Student: The target is a PLAT domain-containing protein from Chitinophaga: MMKHTLRVPGKALLATALFGIFLAACNDDDSPTPPPKRTKEYAFTVSTGTGGGKVTAKELTDSTFDLILRIDKSTRDTTYKFDLYKGKKEDGTLELFQTIGSIKSETTGAAIEAKWAGVKSVTVDGVTKKFNYDSLLKYKAFARVAFVRKDVTPNKDSIVAIGNIGGSAQ

The starting binder is a nanobody, numbered sequentially along its chain: DVQLQASGGGSVQAGGSLRLSCVASQNISDLFSMGWYRQVPGSQRERVALILGFFIGYAGSVEGRFTISRDNAKNSIYLQMNNLKPEDSAVYYCRAVLLEIYWGQGTQVTVSS

A model of the two together, with the target as the first chain:
Amino acid sequence: MMKHTLRVPGKALLATALFGIFLAACNDDDSPTPPPKRTKEYAFTVSTGTGGGKVTAKELTDSTFDLILRIDKSTRDTTYKFDLYKGKKEDGTLELFQTIGSIKSETTGAAIEAKWAGVKSVTVDGVTKKFNYDSLLKYKAFARVAFVRKDVTPNKDSIVAIGNIGGSAQ
Amino acid sequence: DVQLQASGGGSVQAGGSLRLSCVASQNISDLFSMGWYRQVPGSQRERVALILGFFIGYAGSVEGRFTISRDNAKNSIYLQMNNLKPEDSAVYYCRAVLLEIYWGQGTQVTVSS
């Protein structure tokens, strides 16, 4: 079992004193260490000119995680929407699971990202449920990054990155 | 409301080719996705090919043989089907997604051994 973090239980009154006799000590390196915090990456399929991109899930605690959606190249003065949809991209349907963010790029060629931070629950159809790193790995979703075209009415989205995550990426 | 008109089905010998066409009643650049699905009696419709923005996806059984394409000026998508096999025989449906799912009427493809 790999150890990463361990609380020392109690004070080592075991002191000390004697050669090797701590019994005791009770301070135990034998306590289970918490499992290492996990990270998983999912590749985006990206449009020409976007360069690349990925989605990264980082476990923070047993009950919380971050999800980071990144594209490698953006266009100045372009607003990008970062969203999760239910199912897999191959389904071709548009059912929102979670809005992550709307980010305006200030510099052509700069990477941009949006973060779904400290996630511990989701609300779906008015019902809030626990949602941790393991929940994410099982949930069938895909991530999408699209910029908003403002040269037409009504405004339209142009997809620049798309990728299955969680259960859809198996 | 999106209306879809599919055409180009027919009968062909194994190894042959067909091209399906689907015309939409509105500007297809406004749609979230378009694609081709197929159904044999007794089965659910299955995805054959999908266009979702720049992303194009195929069913594994048709990859390398079928090509989906889009012509925005004609508000149309196409399915070029090459090296057809008897197992490709089905009714083929055009699908579009805006907010809701819209289906065209089917066009029969029959591939003889």
């Amino acid at each position: 079992m790999m150890k990463h973090t361990l609380r020392v239980p109690g004070k080592a009154l075991l002191a000390t004193a004697l050669f090797g006799i701590f019994l005791a000590a009770c301070n135990d390196d034998d306590s289970p260490t918490p499992p290492p915090k996990r990270t998983k990456e999912y590749a985006f399929t990206v449009s020409t000119g976007t360069g690349g991109g990925k989605v990264t899930a980082k476990e923070l605690t047993d009950s919380t995680f971050d999800l980071i959606l990144r594209i490698d190249k953006s266009t100045r003065d372009t607003t990008y929407k970062f969203d999760l949809y239910k199912g897999k991209k191959e389904d071709g349907t548009l059912e929102l699971f979670q809005t992550i963010g709307s980010i305006k790029s200030e510099t052509t060629g700069a990477a941009i990202e949006a973060k779904w931070a400290g996630v511990k629950s989701v609300t779906v159809d008015g019902v809030t449920k626990k949602f941790n790193y393991d929940s994410l790995l099982k949930y069938k979703a895909f991530a999408r990054v699209a910029f908003v075209r403002k040269d037409v009415t009504p405004n339209k989205d142009s997809i620049v990155a798309i990728g299955n995550i969680g259960g859809s990426a198996q | 409301d999106v209306q879809l008109q599919a055409s180009g089905g027919g009968s062909v010998q194994a190894g042959g080719s067909l091209r399906l066409s689907c015309v939409a009643s509105q500007n297809i650049s406004d749609l979230f996705s378009m694609g081709w699905y197929r159904q044999v009696p007794g089965s659910q419709r299955e995805r054959v090919a999908l266009i979702l923005g720049f992303f194009i996806g195929y069913a594994g059984s048709v990859e390398g043989r079928f090509t989906i394409s889009r012509d925005n000026a004609k508000n149309s998508i196409y399915l070029q089907m090459n090296n057809l096999k008897p197992e490709d025989s089905a009714v083929y449906y055009c699908r579009a997604v805006l907010l809701e799912i819209y289906w065209g009427q089917g066009t029969q493809v029959t591939v003889s051994s």

Tutor: Every structure and every effect on binding here is computed, not measured.

Student: One mutant swaps methionine 34 to valine in CDR1 and leucine 52 to isoleucine in CDR2. Met34 has no steady target contact, while Leu52 rests on the target's Ile162. Real talk, is this bad news for binding?

Tutor: No, good news: predicted binding rises, and this becomes the template, the design that further swaps build on. Ile52 keeps Ile162, and Val34 makes no steady contact. Binder Phe32 gains target Phe142 and Ile159, though binder Tyr37 loses a hydrogen bond and Phe54 leaves Ile162. The loops may settle better, but neither swap can take the credit alone.

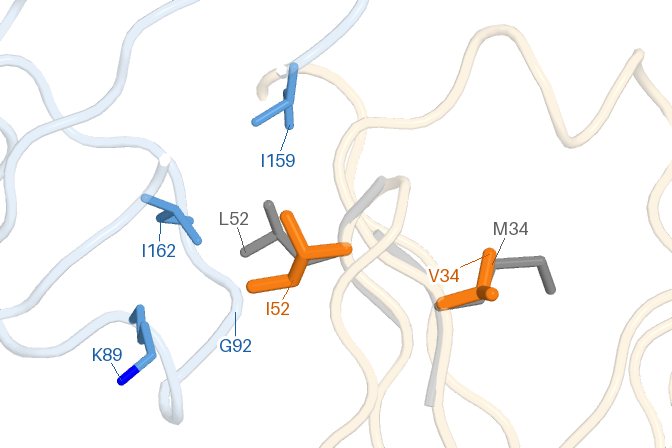
Leucine 52 to isoleucine and methionine 34 to valine near target Lys89, Gly92, Ile159 and Ile162, with old side chains gray, new ones orange and target residues blue. The close-ups each come from a single predicted structure, whose polar contacts are dashed; the text goes by what most predictions agree on, which may be fewer bonds.

Student: Isoleucine 56 has no lasting contact, and leucine 98 in CDR3 only grazes target Leu94. Would isoleucine 56 to glycine plus leucine 98 to valine be a step backward?

Tutor: Yes, predicted binding worsens sharply. Gly56 still has no steady contact and Val98 still grazes Leu94, so the contacts don't explain it. Glycine might loosen CDR2, but either swap could be responsible.

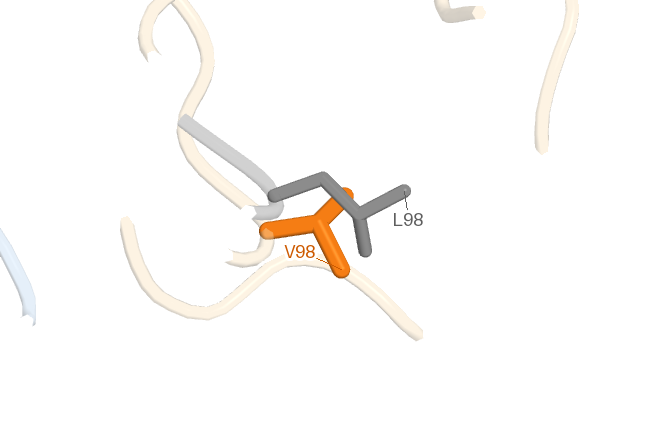
Leucine 98 to valine, with no target residue close enough to draw.

Student: Phenylalanine 32 lies against target Gly92, Thr93, Leu94, Phe142 and Ile159, and isoleucine 101 against Thr93. Claim: a mutant with phenylalanine 32 to isoleucine and isoleucine 101 to tryptophan binds about as well as the template. True or false?

Tutor: False; it is predicted to bind far worse, with no reliable placement on the target. Losing a well-connected ring or adding bulk in CDR3 could each do harm, and this pair can't separate them.

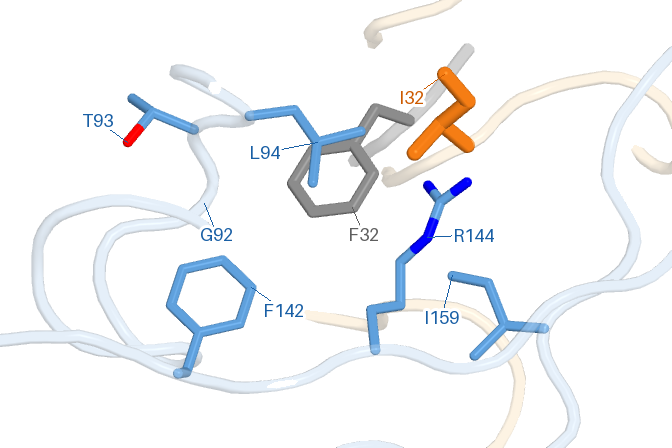
Phenylalanine 32 to isoleucine beside target Gly92, Thr93, Leu94, Phe142 and Ile159.

Student: Serine 33 sits against target Gly92 and hydrogen-bonds to its backbone. Is serine 33 to tyrosine bad news?

Tutor: Yes, modelled binding suffers badly. Tyr33 touches Gly92, Leu94 and Phe142, but the hydrogen bond goes and the binder shifts, taking its Phe32 off target Gly92, Thr93 and Leu94. The large ring probably displaces its neighbor.

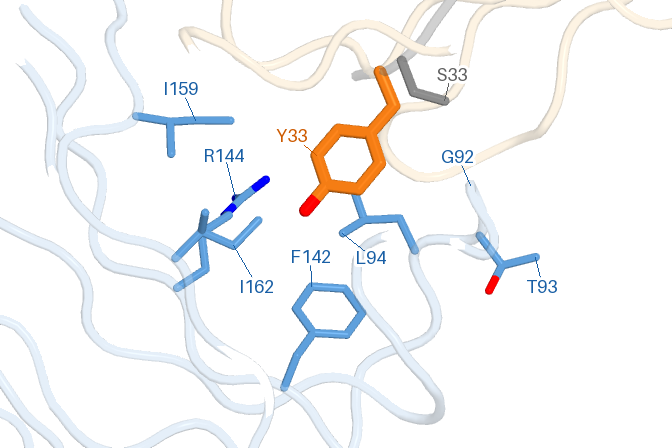
Serine 33 to tyrosine among target Gly92, Thr93, Leu94 and Phe142.

Student: Would serine 33 to aspartate, at that same contact with Gly92, be a step backward?

Tutor: Yes, a long one in the predictions, and no dependable binding arrangement emerges. Aspartate normally can't donate a hydrogen bond as serine does, and its charge may be unwelcome so near the target's backbone. Both replacements suggest a need for something small and neutral.

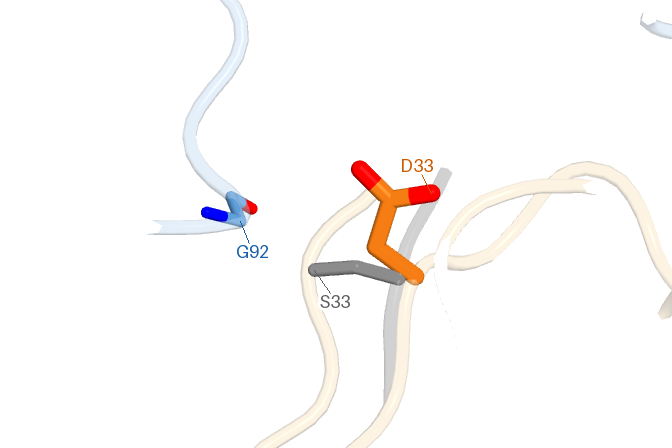
Serine 33 to aspartate beside target Gly92, with the mutant laid onto the template's pose.

Student: Take phenylalanine 32 to isoleucine alone, replacing the ring that spans target Gly92 to Leu94, Phe142 and Ile159. True or false: mutant and template bind about equally?

Tutor: False; computed binding is much worse. Ile32 retains only Leu94, and small gains elsewhere don't compensate. A branched side chain apparently can't bridge this surface as a flat ring does. This swap could account for the earlier pair's loss, leaving the effect of Trp101 unknown.

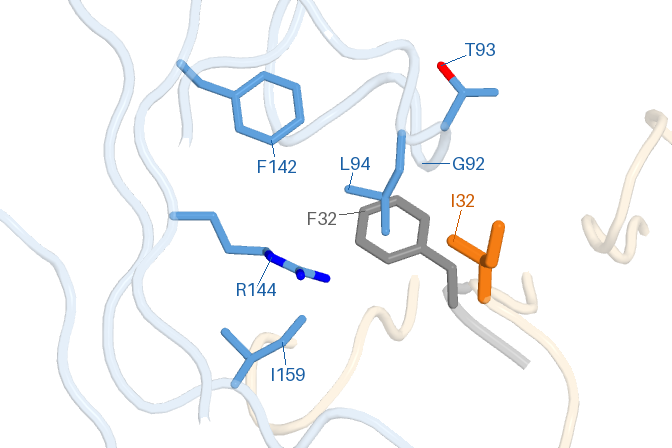
Phenylalanine 32 to isoleucine near target Gly92, Thr93, Leu94, Phe142 and Ile159.

Student: Phenylalanine 55 in CDR2 leans on target Lys89 and Ile162. Real talk, does phenylalanine 55 to glutamine hurt?

Tutor: Yes, expected binding falls steeply. Gln55 touches target Thr45 instead, while binder Leu50 loses Gly92 and Ile52 loses Ile162. A polar amide is probably a poor partner for isoleucine and lysine's hydrocarbon stem, and the ring may also brace its neighbors.

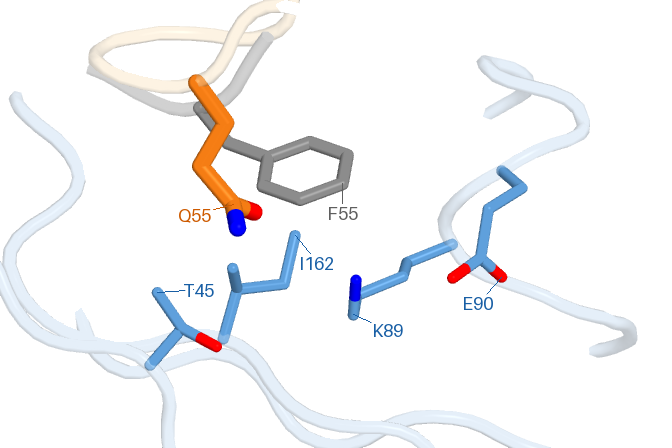
Phenylalanine 55 to glutamine near target Thr45, Lys89, Glu90 and Ile162.

Student: The template still has Phe32 across target Gly92 to Leu94, Phe142 and Ile159. Would phenylalanine 32 to tyrosine set the binder back?

Tutor: No, it's a predicted step forward, and the new template. Tyr32 keeps those partners except Phe142, and binder Val97 now reaches target Thr93. The retained ring likely preserves the fit. No hydrogen bond appears for the hydroxyl, so the source of the gain is unclear.

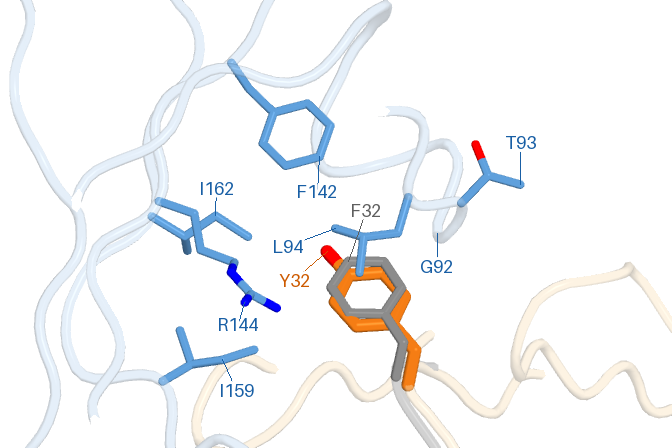
Phenylalanine 32 to tyrosine beside target Gly92, Thr93, Leu94, Phe142 and Ile159.

Student: Phenylalanine 54 nestles against target Thr45, Val46, Ser47, Ile159, Val160 and Ala161. Claim: phenylalanine 54 to tyrosine leaves binding about equal. True or false?

Tutor: False; the mutant is modelled to bind far worse. Tyr54 holds no steady contact, and binder Phe55 leaves Lys89 for Val46 and Ile159. This snug, largely nonpolar site probably has neither room nor a partner for a hydroxyl.

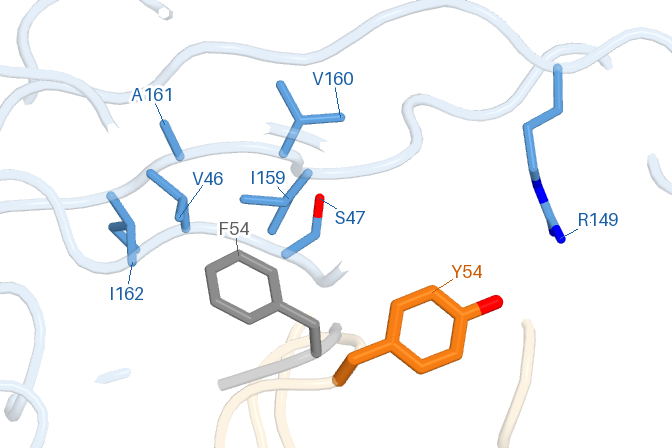
Phenylalanine 54 to tyrosine near target Val46, Ser47, Ile159, Val160 and Ala161.

Student: Tyr32 covers target Gly92 to Leu94 and Ile159, and Ile52 meets Ile162. Is tyrosine 32 to phenylalanine with isoleucine 52 to serine bad news?

Tutor: Yes, predicted binding suffers greatly, and the binder finds no convincing position. This mutant differs from the previous template only by Ser52, which points to that swap for the collapse. Serine is presumably too small and polar to cover Ile162.

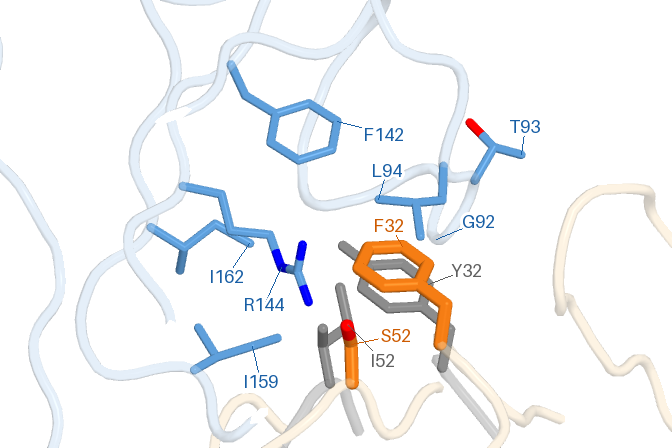
Tyrosine 32 to phenylalanine and isoleucine 52 to serine near target Gly92, Leu94, Ile159 and Ile162.

Student: Would tyrosine 32 to glycine, removing the side chain from that same target patch, be a step backward?

Tutor: Yes, computed binding worsens a great deal. Gly32 merely brushes Leu94 and the binder shifts, with its Leu50 leaving Gly92 and its Ile101 leaving Thr93. As with isoleucine here, the result suggests that a ring anchors the arrangement.

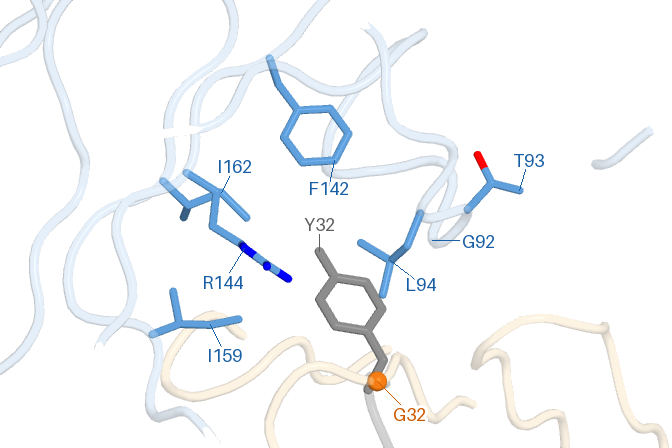
Tyrosine 32 to glycine beside target Gly92, Thr93, Leu94 and Ile159.

Student: Glycine 57 in CDR2 has no regular contact with the target. Claim: the glycine 57 to serine mutant and the template bind about equally. True or false?

Tutor: False; the mutant is predicted to bind better and becomes the template. Ser57 only skims target Glu90, and binder Val97 loses Thr93, so contacts explain little. Serine restricts the backbone more than glycine does and may steady CDR2.

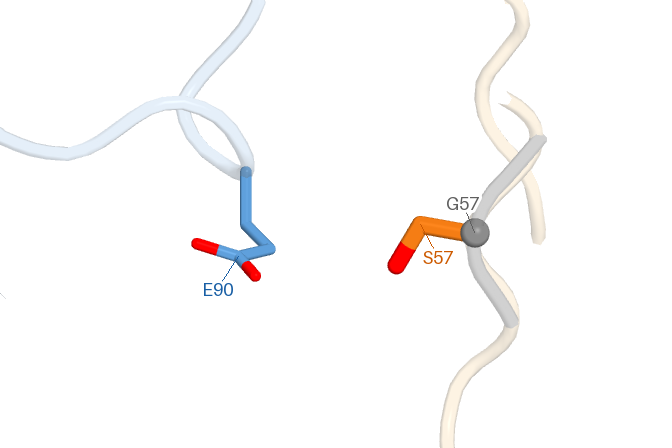
Glycine 57 to serine near target Glu90.

Student: Phe54 still sits between target Thr45 to Ser47 and Ile159 to Ala161. Real talk, is phenylalanine 54 to isoleucine bad for binding?

Tutor: Yes, modelled binding drops heavily. Ile54 keeps only Ser47, and binder Phe55 again trades Lys89 for Val46 and Ile159. Taken with the tyrosine result, this suggests the site needs both a ring's shape and a nonpolar tip.

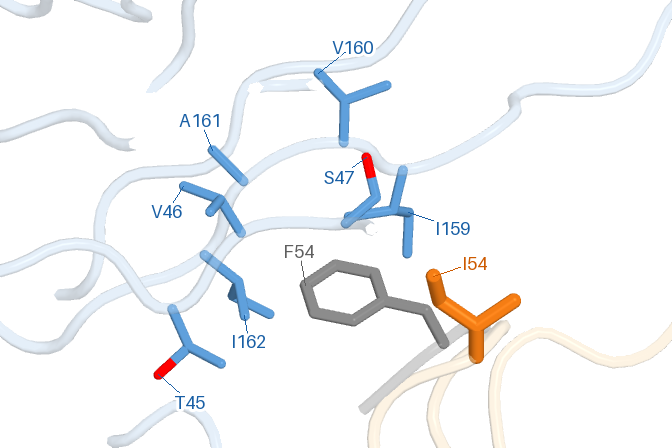
Phenylalanine 54 to isoleucine among target Thr45, Val46, Ser47, Ile159, Val160 and Ala161.

Student: Serine 29 in CDR1 lightly touches target Lys156. Would serine 29 to aspartate be a step backward?

Tutor: No, more like standing still in the predictions, so the template keeps serine. Asp29 forms a salt bridge with Lys156, and binder Val97 regains Thr93. Binder Asp30 already pairs with that lysine, so a second charge may add little beyond the cost of shedding water.

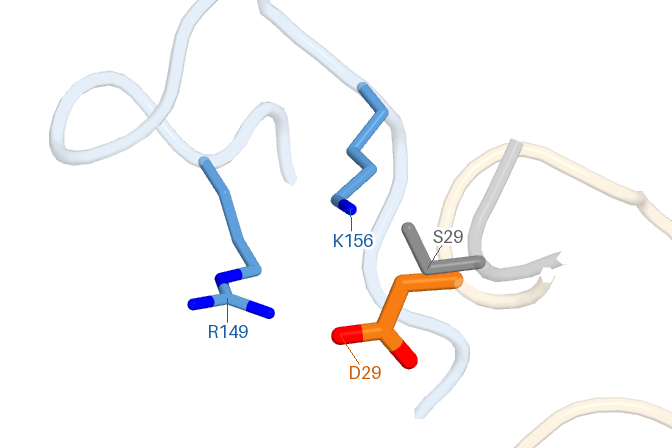
Serine 29 to aspartate near target Arg149 and Lys156.

Student: Ile52 still rests on target Ile162. Claim: isoleucine 52 to tryptophan leaves binding about the same. True or false?

Tutor: False; expected binding is far worse, with no trustworthy fit to the target. Tryptophan is probably too bulky for a space that takes leucine or isoleucine, just as serine seems too small.

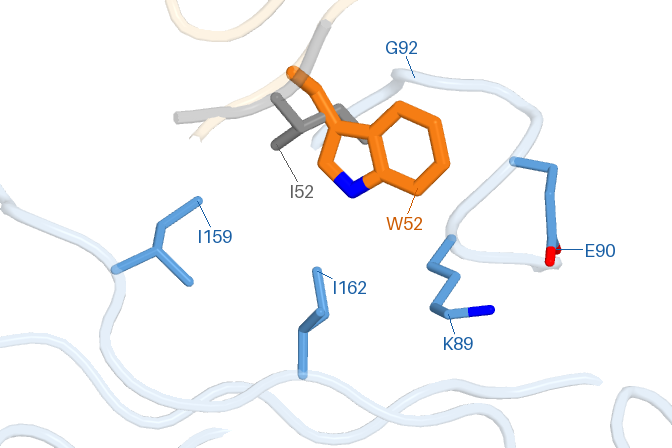
Isoleucine 52 to tryptophan near target Lys89, Glu90, Gly92, Ile159 and Ile162.

Student: Which design comes out best overall?

Tutor: The one carrying Tyr32, Val34, Ile52 and Ser57. It is predicted to bind far better than the starting nanobody, with a confidently modelled interface: DVQLQASGGGSVQAGGSLRLSCVASQNISDLYSVGWYRQVPGSQRERVALIIGFFISYAGSVEGRFTISRDNAKNSIYLQMNNLKPEDSAVYYCRAVLLEIYWGQGTQVTVSS

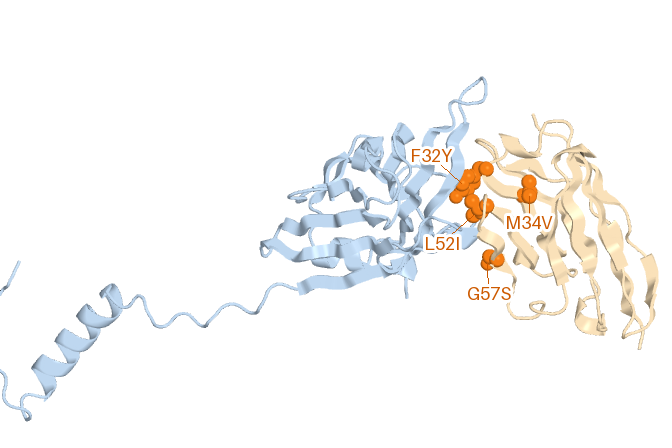
The whole final complex, with the target pale blue, the binder pale orange and side chains that differ from the start as orange spheres.

Student: So what does this target want from a binder?

Tutor: The predictions favor three well-placed rings. Position 32 prefers tyrosine, or failing that phenylalanine, across the target's Gly92 to Leu94 loop and Ile159. Position 54 needs phenylalanine between target Thr45 to Ser47 and Ile159 to Ala161. Phe55 covers target Thr45, Lys89 and Ile162.

Around them, the predictions favor a medium aliphatic side chain at 52 against Ile162, a small serine at 33 bonding to Gly92's backbone, and serine over glycine at 57. The binder also keeps Asp30 paired with target Lys156, Arg95 bonded to Asp91's backbone, Arg47 and Leu50 against Glu90, and Ile101 on Thr93, though none of these was swapped alone.

The predictions argue against removing any of the three rings, adding a hydroxyl at 54, putting bulk or negative charge at 33, and going very small or very large at 52. An extra salt bridge from 29 brings no clear predicted gain, and even residues with little target contact can be costly to change, as the swaps at 56 and 98 together suggest.